Side-chain changes in a nanobody against the Vsr endonuclease

The nanobody covers a patch of Vsr, a DNA mismatch endonuclease from Pseudomonadota, where one face of a helix lies beside some beta strands and their neighboring loops. The surface mixes nonpolar side chains with charged ones and exposed backbone. All structures and binding outcomes here are computed, and none has been checked by experiment.

The target sequence is: MADTVSKETRSRIMAAVRGRNTQPELSLRSYLHRAGFRYRLHDKKLPGRPDLVFPKYGAVIFVNGCFWHGHDCTRFSWPKTREAFWCEKILGNKNRDARNHMELLLAGWRVAIVWGCSLQGKTSLGIDTVASECVRWLGSTEQTLSIFGSGTRAGGR

The starting nanobody is: QVQLVEYGGGSVQAGGYLRLSCVASGSVYGIDLMGWYRQAPGKERELVASIASDGSTGYADSVKGRFTISRDNAKNTVYLQMNSLKPEDTAVYYCAALEHSRPLLLYWGQGTQVTVSS

In silico complex, binder last:
């Protein structure tokens, strides 16, 4: 049987990363609202229930925790053995995320991902920097955006 | 800078089979997901099957048990084995690839016609 420590640890991880209205998400929402943007939250009709939906801009923003969504960054490491359940869940989430985002893009939505490493910890860019980039992107014609923390870059060595 | 090329479309009678392939070239190292979408006349484009770089798969309910997606990492090629084909499977099939983590970029192939006659 799974030991009690393992179940408690699993429960805390799931509550922390699955909870809507996380502190980073709330900070971003507040900034965007003060900047004059209006949005819908967690629209159940859209693939992946995007955290923020901006119909005026044809855009959605996901605020993703790096652990739960398997982001390749310094805040993420694959769980060890005894954590096979977590590895299977994280891999499933990555595949589901990609499929949901592909569906949104196909339907004409613009899609942004704000990774937790950009808002928390030593890799944080700070809320002002992240929110300003979201504002720039919302006002642009770019179809996609991915904001991640300092010291990690796509395709870089 | 990813290019996707589909192969294997064609016409077949109901109950038959086809195997589609999609070859990715260019800057393929960042691709997290490849898959197949299809669009029948008068319908919205829909996911058929997807496969992540680690081999994990997903399928639309309408094709489970009949279609199998697989990947050859050495060739950067994704396959769709389509068995027990039905007229409802008639569509243009598109290969898609997604760079997901850094950056978020979506690539499409040109599409290949699959026609299943009764």
């Amino acid at each position: 049987m799974a030991d009690t420590v393992s179940k408690e640890t699993r429960s805390r991880i799931m509550a922390a990363v699955r909870g809507r209205n996380t502190q980073p998400e709330l900070s971003l929402r507040s900034y965007l609202h003060r900047a004059g943007f209006r949005y819908r939250l967690h629209d159940k009709k859209l693939p992946g229930r995007p955290d923020l939906v901006f119909p005026k801009y044809g855009a959605v923003i996901f605020v993703n925790g790096c652990f739960w969504h398997g982001h390749d960054c310094t805040r993420f490491s694959w769980p060890k053995t005894r954590e096979a359940f977590w590895c299977e869940k994280i891999l499933g989430n990555k595949n589901r995320d990609a499929r949901n985002h592909m569906e949104l893009l196909l339907a004409g939505w613009r899609v942004a991902i704000v990774w937790g490493c950009s808002l928390q910890g030593k890799t944080s860019l700070g809320i002002d920097t992240v929110a300003s980039e979201c504002v720039r992107w919302l006002g642009s014609t770019e179809q996609t955006l991915s904001i991640f923390g300092s010291g990690t870059r796509a395709g870089g060595r | 800078q990813v290019q996707l090329v589909e192969y294997g479309g064609g016409s077949v009678q109901a109950g038959g089979y086809l195997r589609l392939s999609c070859v990715a070239s260019g800057s393929v190292y960042g691709i997290d997901l490849m898959g197949w979408y299809r669009q029948a006349p008068g319908k919205e484009r829909e996911l058929v099957a997807s496969i992540a770089s680690d081999g994990s798969t997903g399928y639309a309910d309408s094709v489970k048990g009949r279609f199998t997606i697989s990947r050859d990492n050495a060739k950067n090629t994704v396959y769709l084995q389509m068995n027990s084909l039905k007229p409802e499977d008639t569509a243009v099939y598109y290969c898609a690839a997604l760079e997901h983590s850094r950056p978020l970029l979506l690539y499409w192939g040109q599409g290949t016609q699959v026609t299943v006659s009764s």

Residues are numbered sequentially along each chain, without an antibody numbering scheme. Each design is made from, and compared with, the best sequence so far, which I call the parent sequence.

The first design changes R to I at position 102, in CDR3. The arginine forms a salt bridge with target D72, hydrogen bonds to the backbone of target D72 and R153, and rests against target F148 and T152. In the model, the change renders the binder far less sticky toward the target. No reliable pose emerges, so there are no new contacts to read. A short, branched hydrocarbon probably cannot replace arginine's reach and polar bonds to these loops.

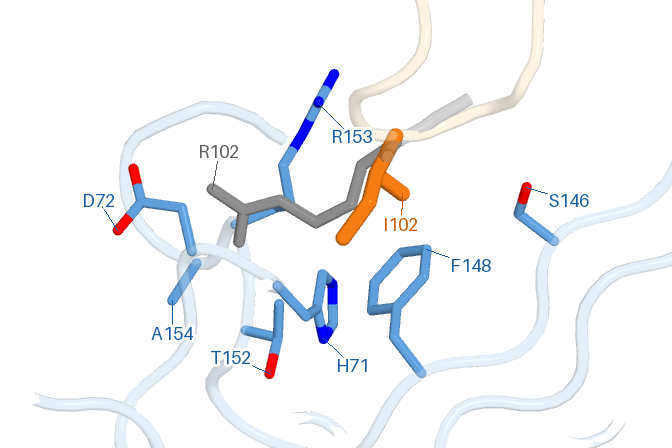
R to I at position 102, with the old side chain gray, the new one orange, and target residues including D72, F148 and R153 blue. The close-ups each come from a single predicted structure, whose polar contacts are dashed; the text counts only contacts that most of the models share.

Next comes G to D at position 58, in CDR2, where the glycine only grazes target R99. The variant looks like a better binder than the parent sequence in the prediction, and D58 is carried forward. The aspartate also only grazes R99, and elsewhere binder R102 ends up near the like-charged target R153. Those contacts don't explain the gain, though longer-range attraction between D58 and R99 is plausible.

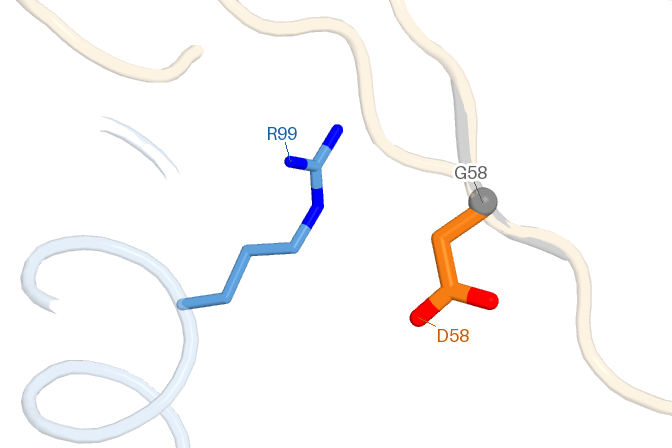
G to D at position 58 beside target R99, with the old binder superimposed on the new pose.

In CDR1, L to S at position 33 replaces a leucine lying against A98, R99 and M102 of the target helix. For predicted binding, this makes the design far inferior to the parent sequence. The model cannot place the binder with confidence, likely because a small polar serine leaves that largely nonpolar stretch of helix uncovered.

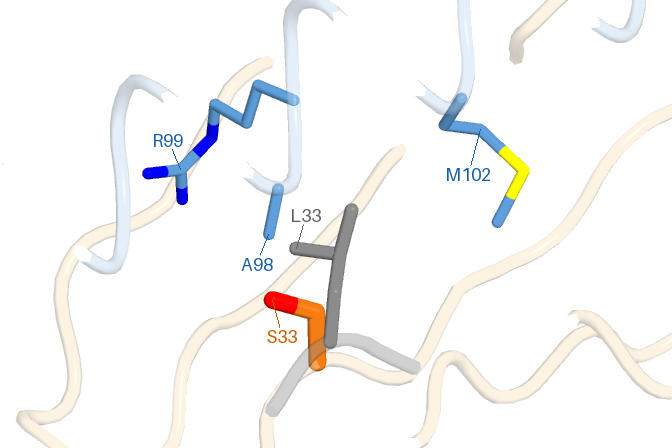
L to S at position 33, overlaid on the earlier pose, with target A98, R99 and M102.

Back in CDR3, take H to K at position 100. The histidine contacts target D97, A98, H101 and I113, and hydrogen bonds to H101. Once the change is made, the modeled interaction is severely undermined, with no dependable pose. Although target D97 offers a negative charge, the cost of burying lysine's charge near A98 and I113 may outweigh it.

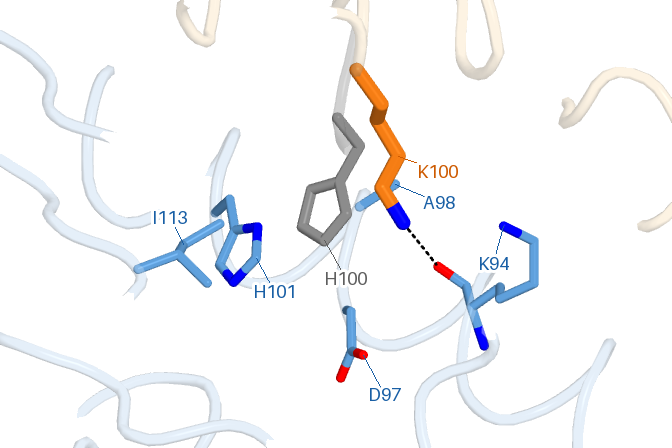
H to K at position 100, with target D97, A98, H101 and I113.

Another design changes L to F at position 33, putting a ring where leucine meets target A98, R99 and M102. One would expect this variant to bind more weakly than the parent sequence. Phenylalanine touches the same residues, so the contacts alone don't account for the drop. Its larger, flat side chain may simply fit the helix less comfortably.

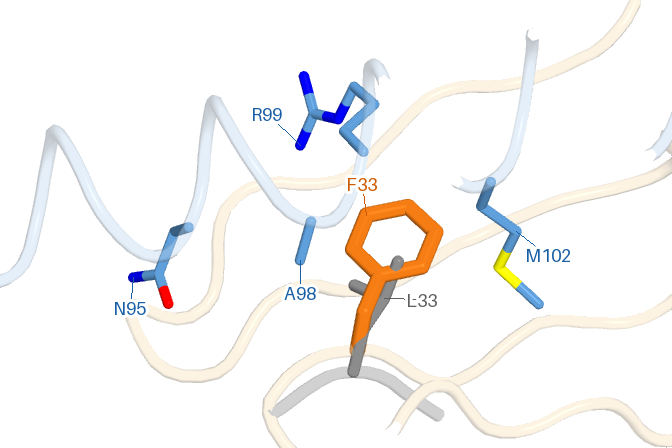
L to F at position 33, with target N95, A98, R99 and M102.

L to K at position 104 alters a CDR3 leucine that sits on target strand residues V111, I113 and T144 and makes a backbone hydrogen bond to T144. With this applied, predicted binding is greatly reduced. No convincing complex forms, presumably because a charged amine is poorly accommodated against valine and isoleucine.

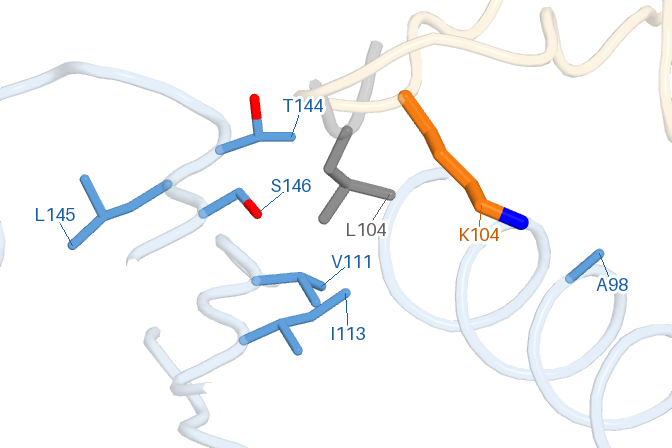
L to K at position 104, with target V111, I113 and T144.

Then comes L to K at position 33, again replacing the leucine on target A98, R99 and M102. In the model, lysine leaves the binder much less sticky, and its placement becomes uncertain. The likely trouble is a positive charge on a nonpolar patch, right beside the positive target R99.

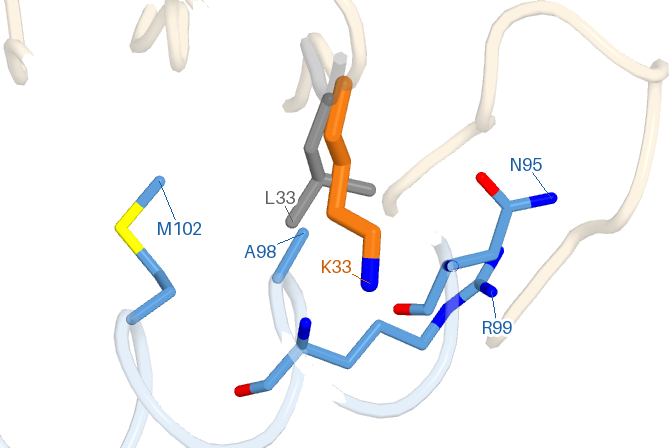
L to K at position 33, overlaid on the earlier pose, with target A98, R99 and M102.

H to S at position 100 removes the ring that touches target D97, A98 and I113 and hydrogen bonds to target H101. The computed variant looks like neither a better nor a worse binder than the parent sequence, so histidine stays. Serine only brushes target A98, H101, I113 and W115. This suggests that the histidine's contacts are dispensable, and that lysine suffers from its own charge or length.

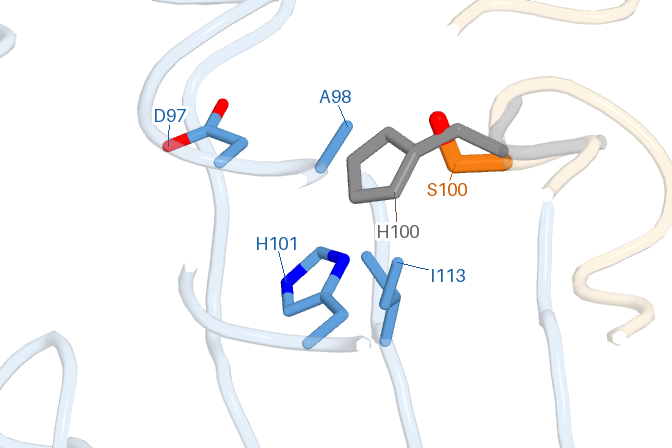
H to S at position 100, with target D97, A98, H101 and I113.

L to F at position 105 of the binder enlarges a CDR3 residue in glancing contact with target T144. In terms of predicted binding, the design is on par with the parent sequence and is not kept. Phenylalanine makes the same marginal contact, so its extra bulk probably lies outside the interface.

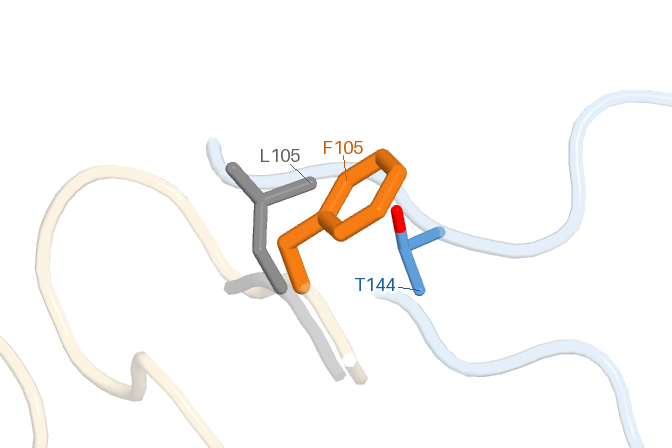
L to F at binder position 105, with target T144.

Next door, L to F at position 104 replaces the leucine on target V111, I113 and T144. Once this is done, the modeled interaction is strengthened, and F104 joins the parent sequence. It keeps those contacts and the backbone hydrogen bond while also reaching H101 and L105 on the target helix. Elsewhere, binder W108 gains contact with target M102, and binder R102 loses its salt bridge to target D72. The ring likely helps by filling the space between helix and strands.

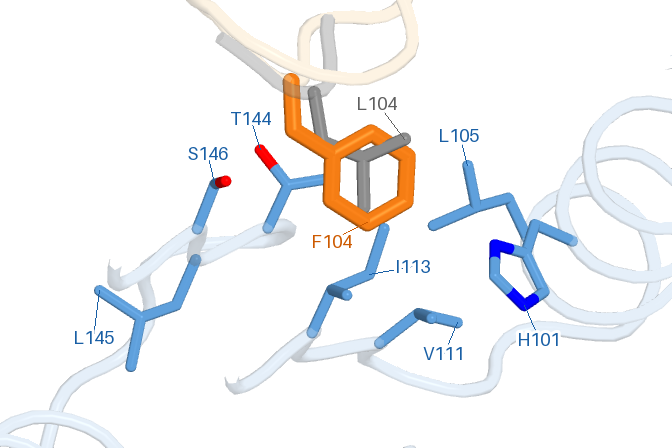
L to F at position 104, with target H101, L105, V111, I113 and T144.

In CDR2, S to D at position 56 changes a serine that hydrogen bonds to target R99 through both backbone and side chain. This variant would be expected to bind more tightly than the parent sequence, and it is carried forward. The backbone bond remains, while the side-chain bond becomes a salt bridge. Pairing the arginine with a full negative charge is the probable benefit.

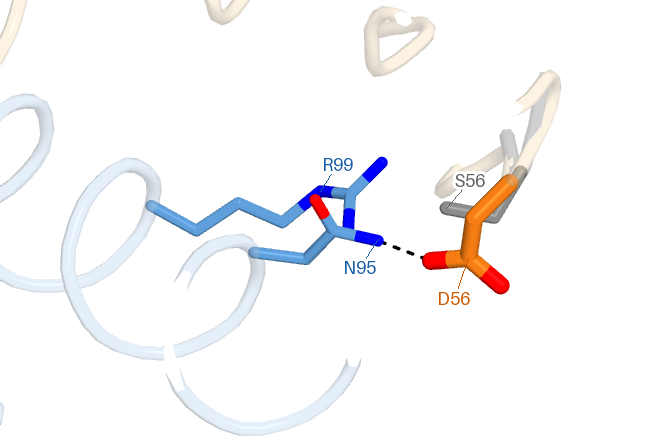
S to D at position 56, with target N95 and R99.

L to K at position 33 is now tried on this updated parent sequence, where the leucine contacts target A98 and R99. With lysine in place, computed binding is again sharply reduced, and no trustworthy pose is found. F104 and D56 apparently cannot compensate for a charge at this spot.

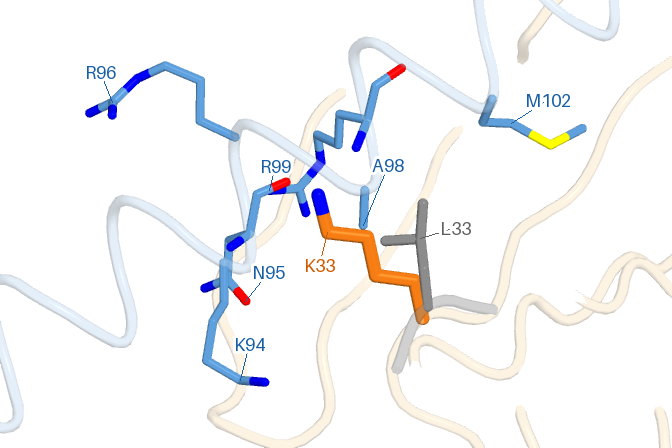
L to K at position 33, overlaid on the earlier pose, with target residues including N95, A98, R99 and M102.

G to S at position 30 changes a CDR1 glycine with no consistent target contact. The model finds the binder no more or less sticky, and glycine stays. Serine makes no lasting contact either, which probably explains the indifference.

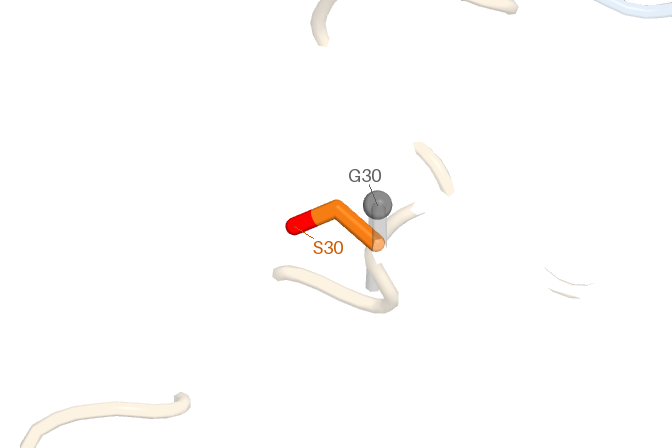
G to S at position 30, with no target residue near enough to draw.

H to I at position 100 puts a nonpolar side chain where histidine meets target D97, A98, H101 and I113. As predicted, the variant looks about as good a binder as the parent sequence, which is retained. Isoleucine lies against A98 and H101 without the hydrogen bond. Binder L33 and L98 gain contact with target M102, while binder D58 loses its packing against target R99, as does F104 against target L105. These shifts may roughly cancel.

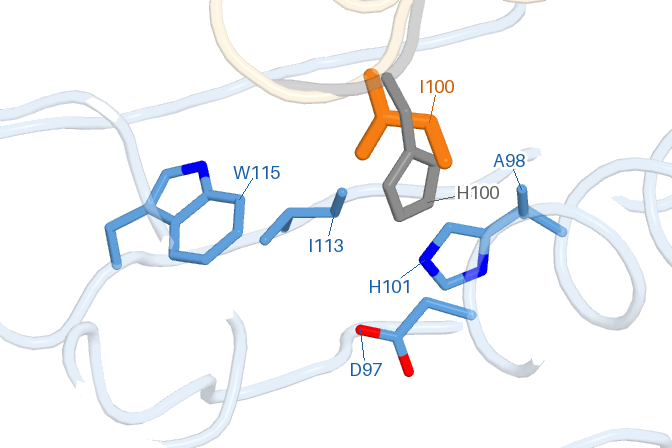
H to I at position 100, with target D97, A98, H101, I113 and W115.

L to A at position 105 trims the binder leucine that skims target T144. For modeled binding, this leaves the design level with the parent sequence, and it is not adopted. Alanine still skims T144. Binder L33 gains contact with target M102, while binder R45, F104 and W108 lose contact with target L106, L105 and M102, respectively. Since both larger and smaller residues are tolerated, this side chain probably contributes little.

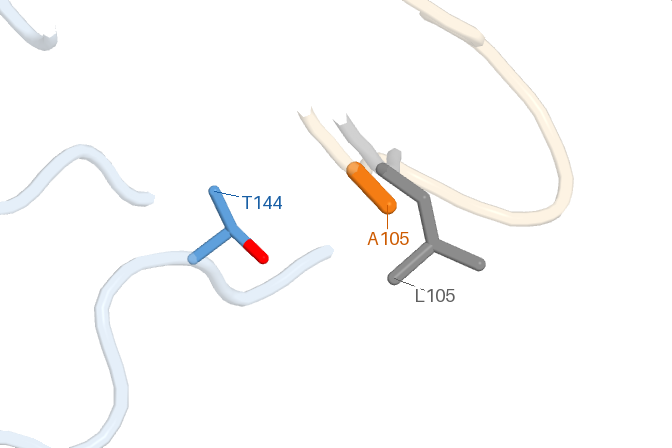
L to A at binder position 105, with target T144.

F to W at position 104 enlarges the ring seated among target H101, L105, V111, I113, T144 and L145. Once it is made, the predicted interaction is badly undermined. Tryptophan keeps most of that packing and the backbone bond to T144, and even hydrogen bonds to the backbone of L145. Binder L33, A96 and L98 also gain contact with target M102. However, binder H100 loses its packing against target D97, H101 and I113. Because serine is tolerated at position 100, that loss alone is a weak explanation; it may instead signal an oversized ring distorting how CDR3 sits.

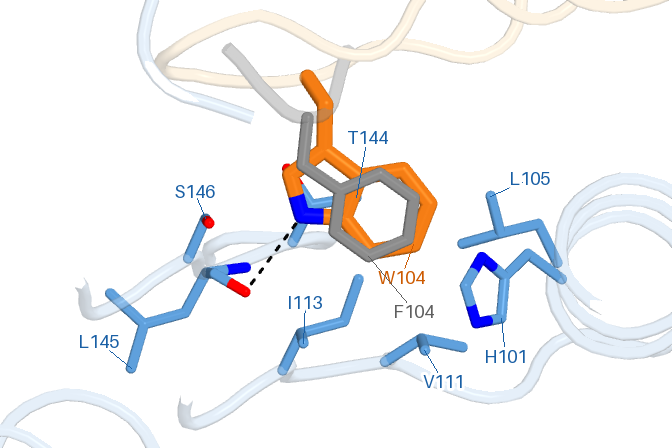
F to W at position 104, with target H101, L105, V111, I113, T144 and L145.

The best design overall carries G to D at position 58, L to F at position 104 and S to D at position 56. It is predicted to bind far better than the start, with a confidently modeled interface.

Its sequence is: QVQLVEYGGGSVQAGGYLRLSCVASGSVYGIDLMGWYRQAPGKERELVASIASDGDTDYADSVKGRFTISRDNAKNTVYLQMNSLKPEDTAVYYCAALEHSRPFLLYWGQGTQVTVSS

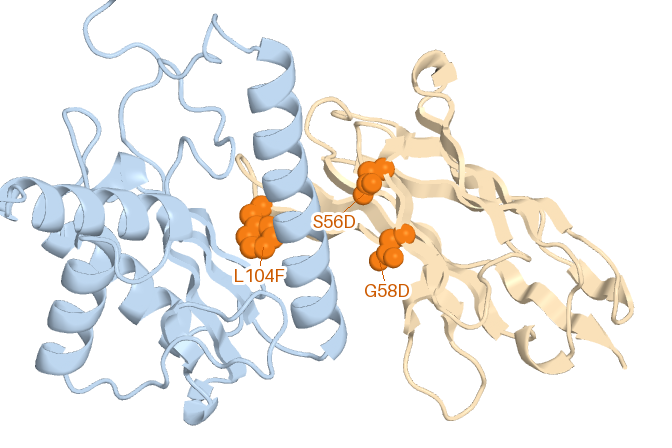
The final complex, with the target pale blue, the binder pale orange and the changed side chains as orange spheres.

For this target, the predictions favor nonpolar side chains of well-matched size at two binder positions: leucine at 33 against the helix, and phenylalanine at 104 between helix and strands. They also favor aspartates at binder positions 56 and 58 near target R99, and arginine over isoleucine at 102, beside the target loops. Binder Y37, L106 and W108 cover the helix around target M102, though no design varies them. Binder position 100 accepts histidine, serine or isoleucine, and positions 30 and 105 tolerate the changes tried. What the predictions disfavor is lysine at 33, 100 or 104, serine or phenylalanine at 33, and a ring as large as tryptophan at 104.